# Fitting a minibinder to the metallopeptidase ImmA

This site on the Bacillus metallopeptidase ImmA mixes greasy leucines with charged side chains, histidines and the edges of β-strands. A binder has to cover the nonpolar surface while replacing the hydrogen bonds that polar groups would otherwise make with water. All structures and binding effects here are model predictions, and experiments might disagree.

Target sequence: MITIYTSKGIKHKVQSVIKTHGTNNVYEICDIQKIYILKNDLGQANGLLQHDKATDQYLIHINENLQHQQFVIAHELGHYFLHKRLNTFKVVNCSKVLKDKLEHQASLFASELILTDKMLNEALPYIQGFSKEQIAAYFNVPSFVTDYKLSQIGSFSNRIYSHEISAFG

Starting binder, 76 residues: MKVIKLKDLSKEEKRKLLEKLLKALGDSIDKALKEELEEGIENEDFEEPYKKLIEEAYKKRGEKLEGIDVYGFSKE

Backbone model:
């Protein structure tokens, strides 16, 4: 059985993961979960989550040339926390639509893990008037993470207010 | 230590890694690449064929792969 998470459900799952582990640091979470991270040049691939069923061990392969390696690790953790119980590693003949949904869920998981509501709220005084690109740089995250997270906190109304007051500085 | 560079794996660790990857990827991987990987372990030239293997898994993501989730940006 394959469970499709909503974005709200994914946020709640991430908050639970952070609470259980006491951190949102992907390397610390992997350490706690006994997931190894293997780095190398992967060419055009960003990363892979590998499960060895015989030992029940997980390995994340990460392209060492990426700017946002922590996001990619968080994306793989999304598959680990959201999809492993769905027996996703044995999903054969999976439709393209379903595959795209699982990838999207993992990216939402990564976005919530890397840029938490707490981080964003605490930064609000410092990012007034920043463009989306400047906010992404401030947090060191991909721009689409910023787009996603900002869309949640009062929609474009909060962003509009920040833009309107950008004349401050 | 949970973060490892590929080049720091021993030959035995590379063999175990390759065995697990081939098991997960099944028969979808070119026989010539499998031989290049095995030869690369013995000749300490594993990084290039490993990259090719991961790129092939990336291209075939979601087809017949079991135990491997491949994520990615668009092709180059």

Every swap is in the binder, and each variant is built from and compared with the running best.

## The tail, third helix and adjoining loop

Problem: Binder Glu76 has no steady target contact. Does Glu76Phe strengthen or weaken the modelled complex?

Solution: It does neither, and is not kept. The pose shifts and Phe76 rests against target Leu48 and Gln50, apparently without net benefit.

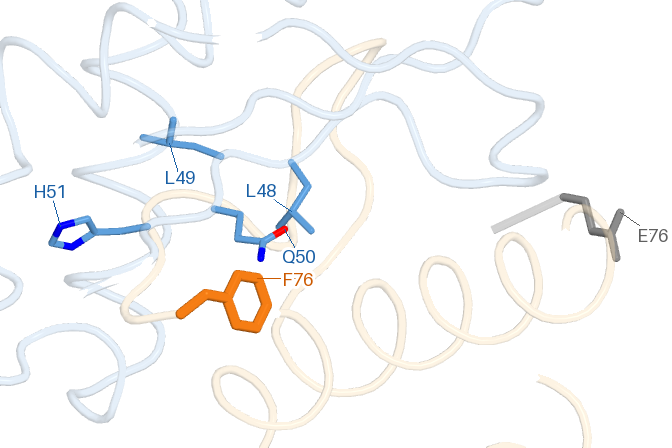
Glu76Phe overlaid near target Leu48 and Gln50, with the old side chain gray, the new one orange and target residues blue. Only one of the repeated predictions is pictured each time, with dashes for its possible hydrogen bonds; the description keeps to bonds found in a majority of the models.

Problem: Binder Glu47 grazes target Asn40, and binder Glu63 grazes target Lys99. Suppose someone swaps in Glu47Leu and Glu63Tyr. Is that an upgrade?

Solution: No, a large predicted downgrade. No reliable pose emerges, and such faint original contacts do not explain the loss.

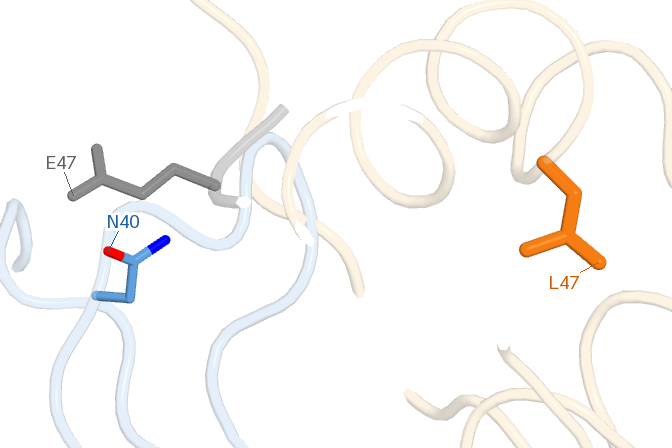
Glu47Leu, placed on the earlier pose beside target Asn40.

Problem: Binder Lys51 lies against target Asp41, Leu42 and Gly43, forming a salt bridge with the aspartate. Does Lys51Arg make the binder stick better?

Solution: No, predicted binding stays roughly where it was. Arginine keeps only target Leu42 and Gly43 in a shifted pose, suggesting that the bridge is dispensable.

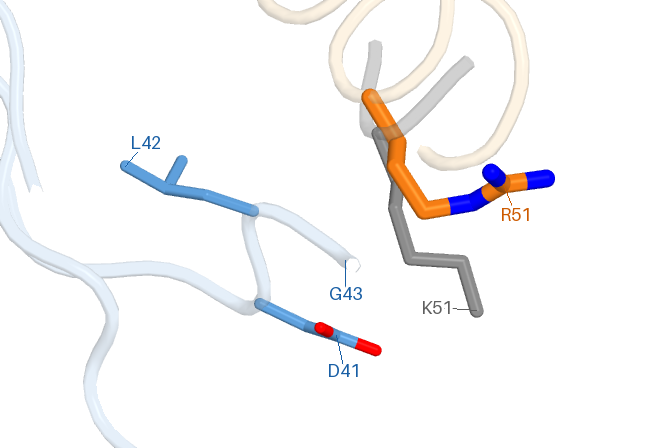
Lys51Arg with target Asp41, Leu42 and Gly43.

Problem: Binder Gly67 makes no lasting target contact. Does Gly67Ser strengthen or weaken the complex?

Solution: Neither, by prediction. The pose moves, but serine also finds no steady partner, which may explain the indifference.

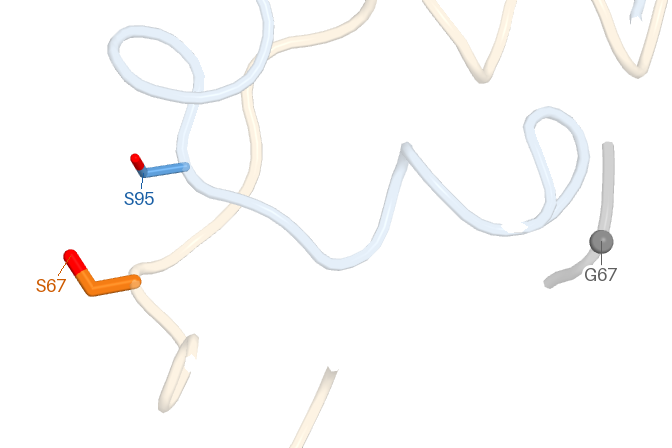
Gly67Ser overlaid near target Ser95.

## The first strand and the loops

Problem: Binder Leu6 touches target Leu38 and Asn40 and bonds backbone to backbone with target Lys39. Binder Lys20 forms a salt bridge with target Asp52. Do Leu6Gln and Lys20Leu make the binder stick better?

Solution: No, they make predicted binding far worse. Gln6 hydrogen-bonds to target Asn40 but leaves Leu38, and the salt bridge disappears. Either loss could be responsible.

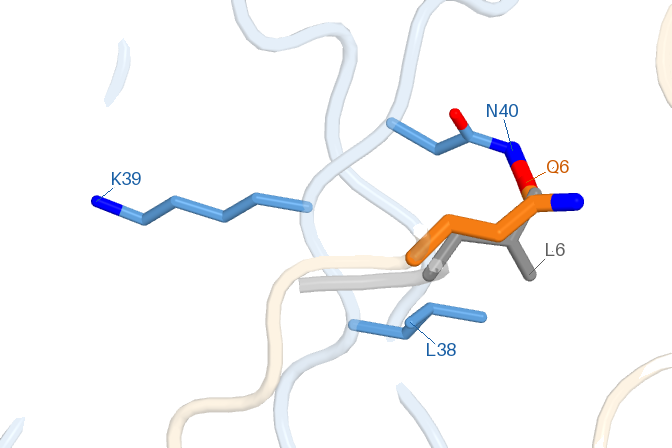
Leu6Gln with target Leu38, Lys39 and Asn40.

Problem: Suppose Leu6Arg alone replaces that leucine beside target Leu38 and Asn40. Is that an upgrade?

Solution: No, a steep predicted downgrade. Arginine hydrogen-bonds to target Asn40 but loses both the Leu38 packing and the backbone bond to Lys39. A polar contact seems a poor substitute for these.

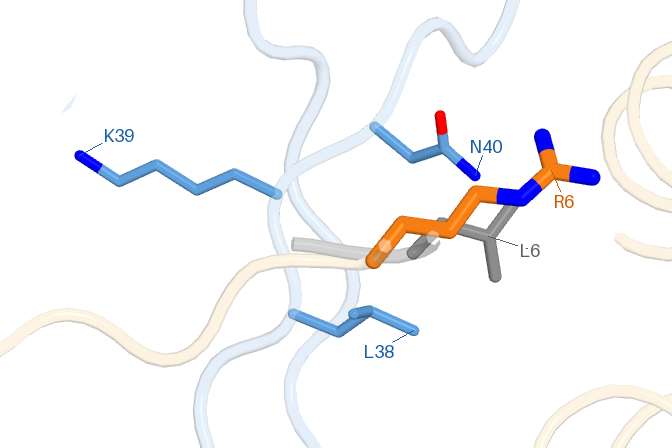
Leu6Arg with target Leu38, Lys39 and Asn40.

Problem: Binder Gly67 lacks a steady partner. In your view, does Gly67Ala make the binder stick better?

Solution: No, predicted binding is about the same. Alanine only brushes target Lys53, probably too lightly to matter.

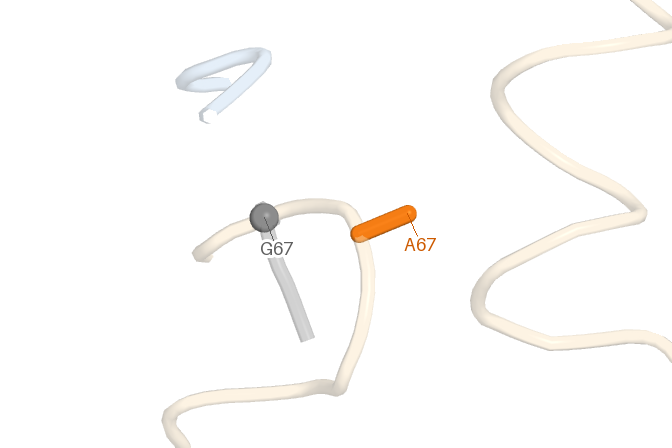
Gly67Ala overlaid, with no target residue close enough to draw.

Problem: Binder Leu6 sits against target Leu38 and Asn40, and binder Leu21 against target Gln50 and His61. Do Leu6Tyr and Leu21Ala strengthen or weaken the complex?

Solution: They greatly weaken it in the prediction, leaving no dependable pose. Alanine may leave a cavity, or tyrosine may fit badly; the pair cannot separate these possibilities.

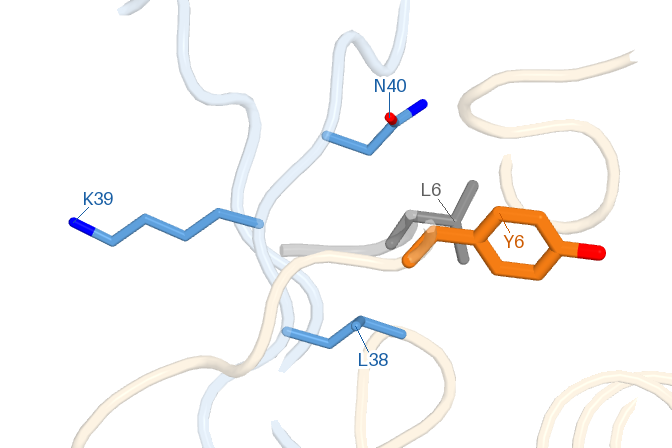
Leu6Tyr, placed on the earlier pose beside target Leu38, Lys39 and Asn40.

Problem: Binder Ile4 contacts target Tyr36 and Leu38, while its backbone pairs with target Ile37 and Lys39. Would swapping in Ile4Glu be an upgrade?

Solution: No, a predicted downgrade. The backbone bonds survive but the side-chain packing goes, probably because a carboxylate prefers water to these largely nonpolar neighbours.

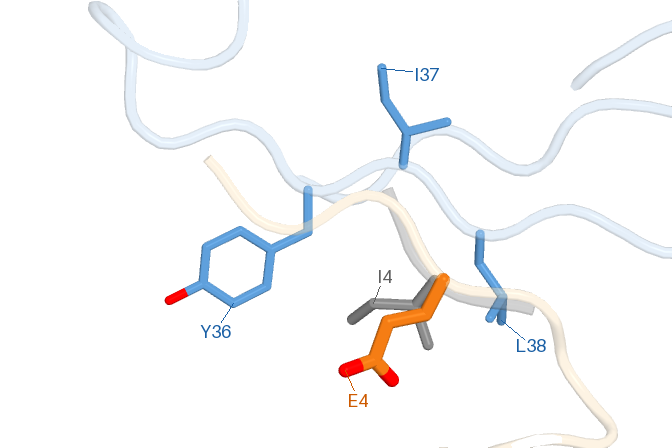
Ile4Glu with target Tyr36, Ile37 and Leu38.

## Loops flanking the second strand

Problem: Binder Phe73 has no stable target contact. Does Phe73Lys strengthen or weaken the complex?

Solution: It strengthens the modelled complex, and this variant replaces the starting design as the running best. Lysine has no steady contact either, so the effect is probably indirect. As the pose shifts, binder Tyr50, Ile54 and Tyr58 gain contacts with target Leu38, His61 and Asn46 respectively, while binder Tyr71 leaves target His79.

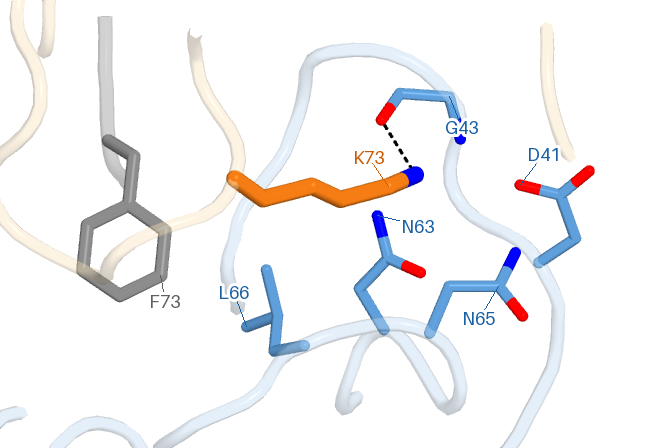
Phe73Lys overlaid near target Asp41, Gly43, Asn63, Asn65 and Leu66.

Problem: Binder Glu63 now has no consistent partner. Suppose someone swaps in Glu63Gln. Is that an upgrade?

Solution: No, more of a wash in the prediction. Glutamine skims target Val92, and gains and losses elsewhere may cancel.

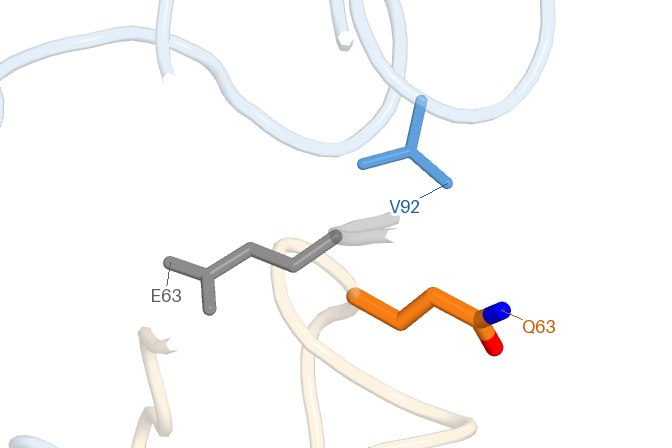
Glu63Gln overlaid near target Val92.

## The first helix

Problem: Binder Leu21 leans on target Gln50. Does Leu21Val make the binder stick better?

Solution: No, it makes predicted binding much worse. Valine scarcely reaches target Gln50. Earlier variants lose that contact harmlessly, so leucine may also support the binder's own helix, which the shorter, β-branched valine suits less well.

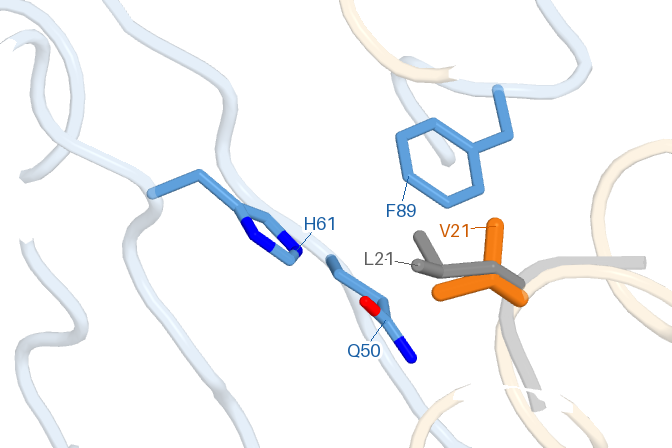
Leu21Val with target Gln50, His61 and Phe89.

Problem: Binder Leu17 rests on target Leu38. Does Leu17Val strengthen or weaken the complex?

Solution: It is predicted to do neither. Valine only grazes target Leu38 and His61, so close packing from this position seems optional.

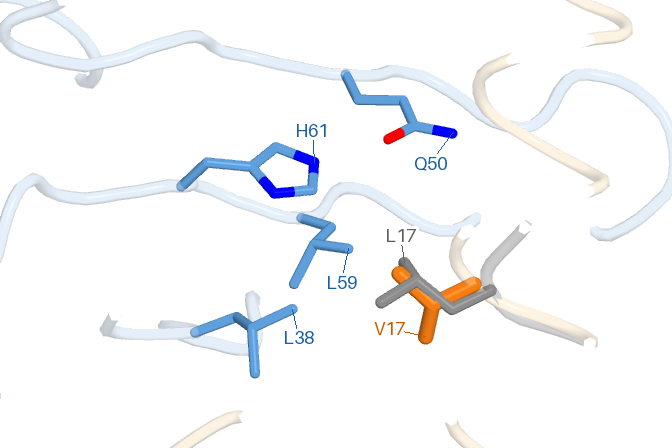
Leu17Val with target Leu38, Gln50, Leu59 and His61.

## The strand edges and their surroundings

Problem: Binder Leu6 contacts target Leu38, Lys39 and Asn40, while binder Asp69 has no steady partner. Suppose someone swaps in Leu6Phe and Asp69His. Is that an upgrade?

Solution: Yes, a predicted upgrade, and both swaps join Phe73Lys in the running best. Phe6 preserves leucine's contacts. His69 pairs its backbone with target Leu49, hydrogen-bonds to target Glu76, His79 and Glu103, and lies against that histidine. Binder Gly67 gains a backbone bond to target His51.

Histidine plausibly suits this acidic cluster better than a negatively charged aspartate, but neither swap is tested alone, so neither can take the credit.

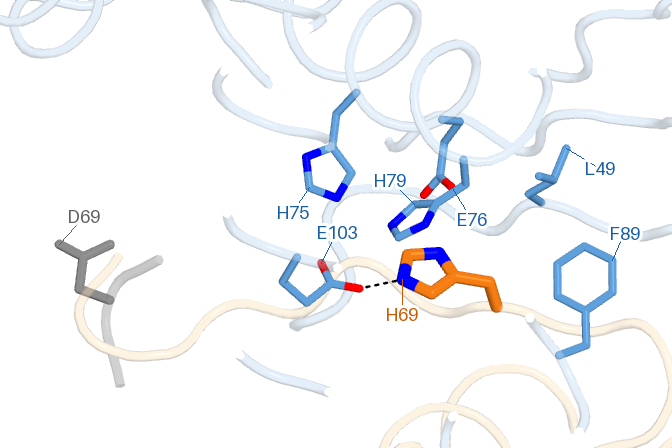
Asp69His overlaid near target Leu49, His75, Glu76, His79 and Glu103.

Problem: Binder Val70 nestles against target Leu48. Does Val70Ile make the binder stick better?

Solution: No, it makes predicted binding worse. Isoleucine keeps target Leu48 and adds Ala45, so lost contact is no explanation. The extra bulk may crowd the paired strands.

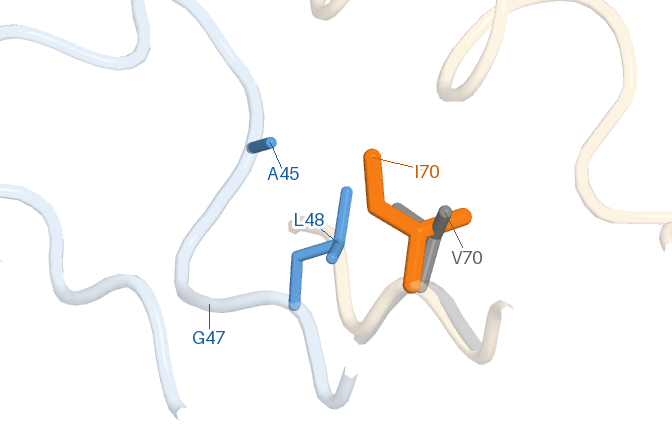
Val70Ile with target Ala45, Gly47 and Leu48.

Problem: Binder Arg61 lightly touches target Lys99. Does Arg61Lys strengthen or weaken the complex?

Solution: It weakens the modelled complex. The new lysine finds no steady partner, while binder Lys51 gains a salt bridge to target Asp41. These contacts leave the result unexplained.

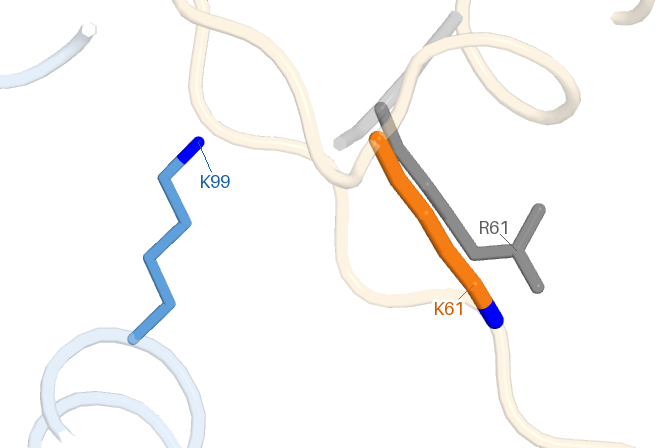
Arg61Lys with target Lys99.

Problem: Binder Leu21 meets target Gln50 and His61, and binder Tyr58 covers target Gln44 and Ala45. Would swapping in Leu21Asn and Tyr58Thr be an upgrade?

Solution: No, a severe predicted downgrade, with no trustworthy pose. Both swaps remove nonpolar surface, and either could undermine the packing.

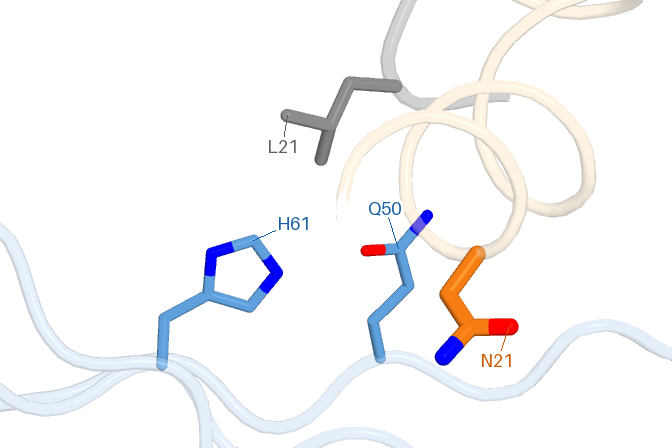
Leu21Asn, placed on the earlier pose beside target Gln50 and His61.

## The whole interface

The best design by prediction carries Leu6Phe, Asp69His and Phe73Lys, and its interface is modelled with confidence.

Final sequence: MKVIKFKDLSKEEKRKLLEKLLKALGDSIDKALKEELEEGIENEDFEEPYKKLIEEAYKKRGEKLEGIHVYGKSKE

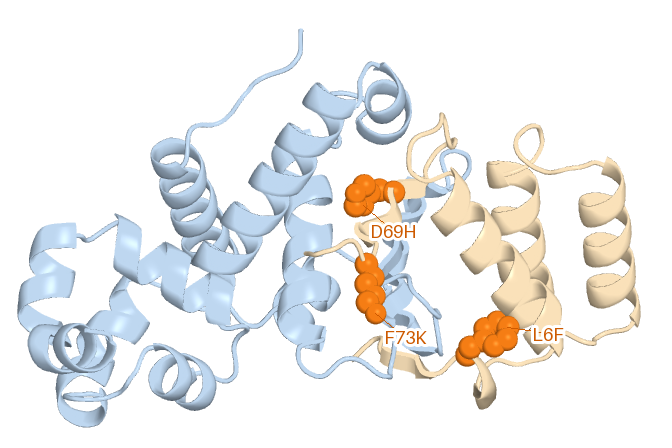
The final complex, with the target pale blue, the binder pale orange and side chains changed from the start as orange spheres.

The predictions favor a binder that pairs with two target strand edges. Binder residues 2, 4 and 6 bond to the backbone of target Ile37 and Lys39, while binder residues 67, 69 and 71 follow target His51, Leu49, Gly47 and Asn46.

Along the first edge, the favored binder side chains are nonpolar: isoleucine at 4, and leucine or phenylalanine at 6. Along the second, they are histidine at 69 facing the target's glutamates (tested only with Phe6) and compact valine at 70. The binder's helices contribute Leu21, Tyr50, Ile54 and Tyr58, although only Leu21 is tested alone. Away from steady contact, the predictions prefer binder Arg61 and Lys73.

They argue against charge at binder positions 4 and 6, shortening Leu21 and enlarging Val70. An added contact alone is no assurance of better predicted binding.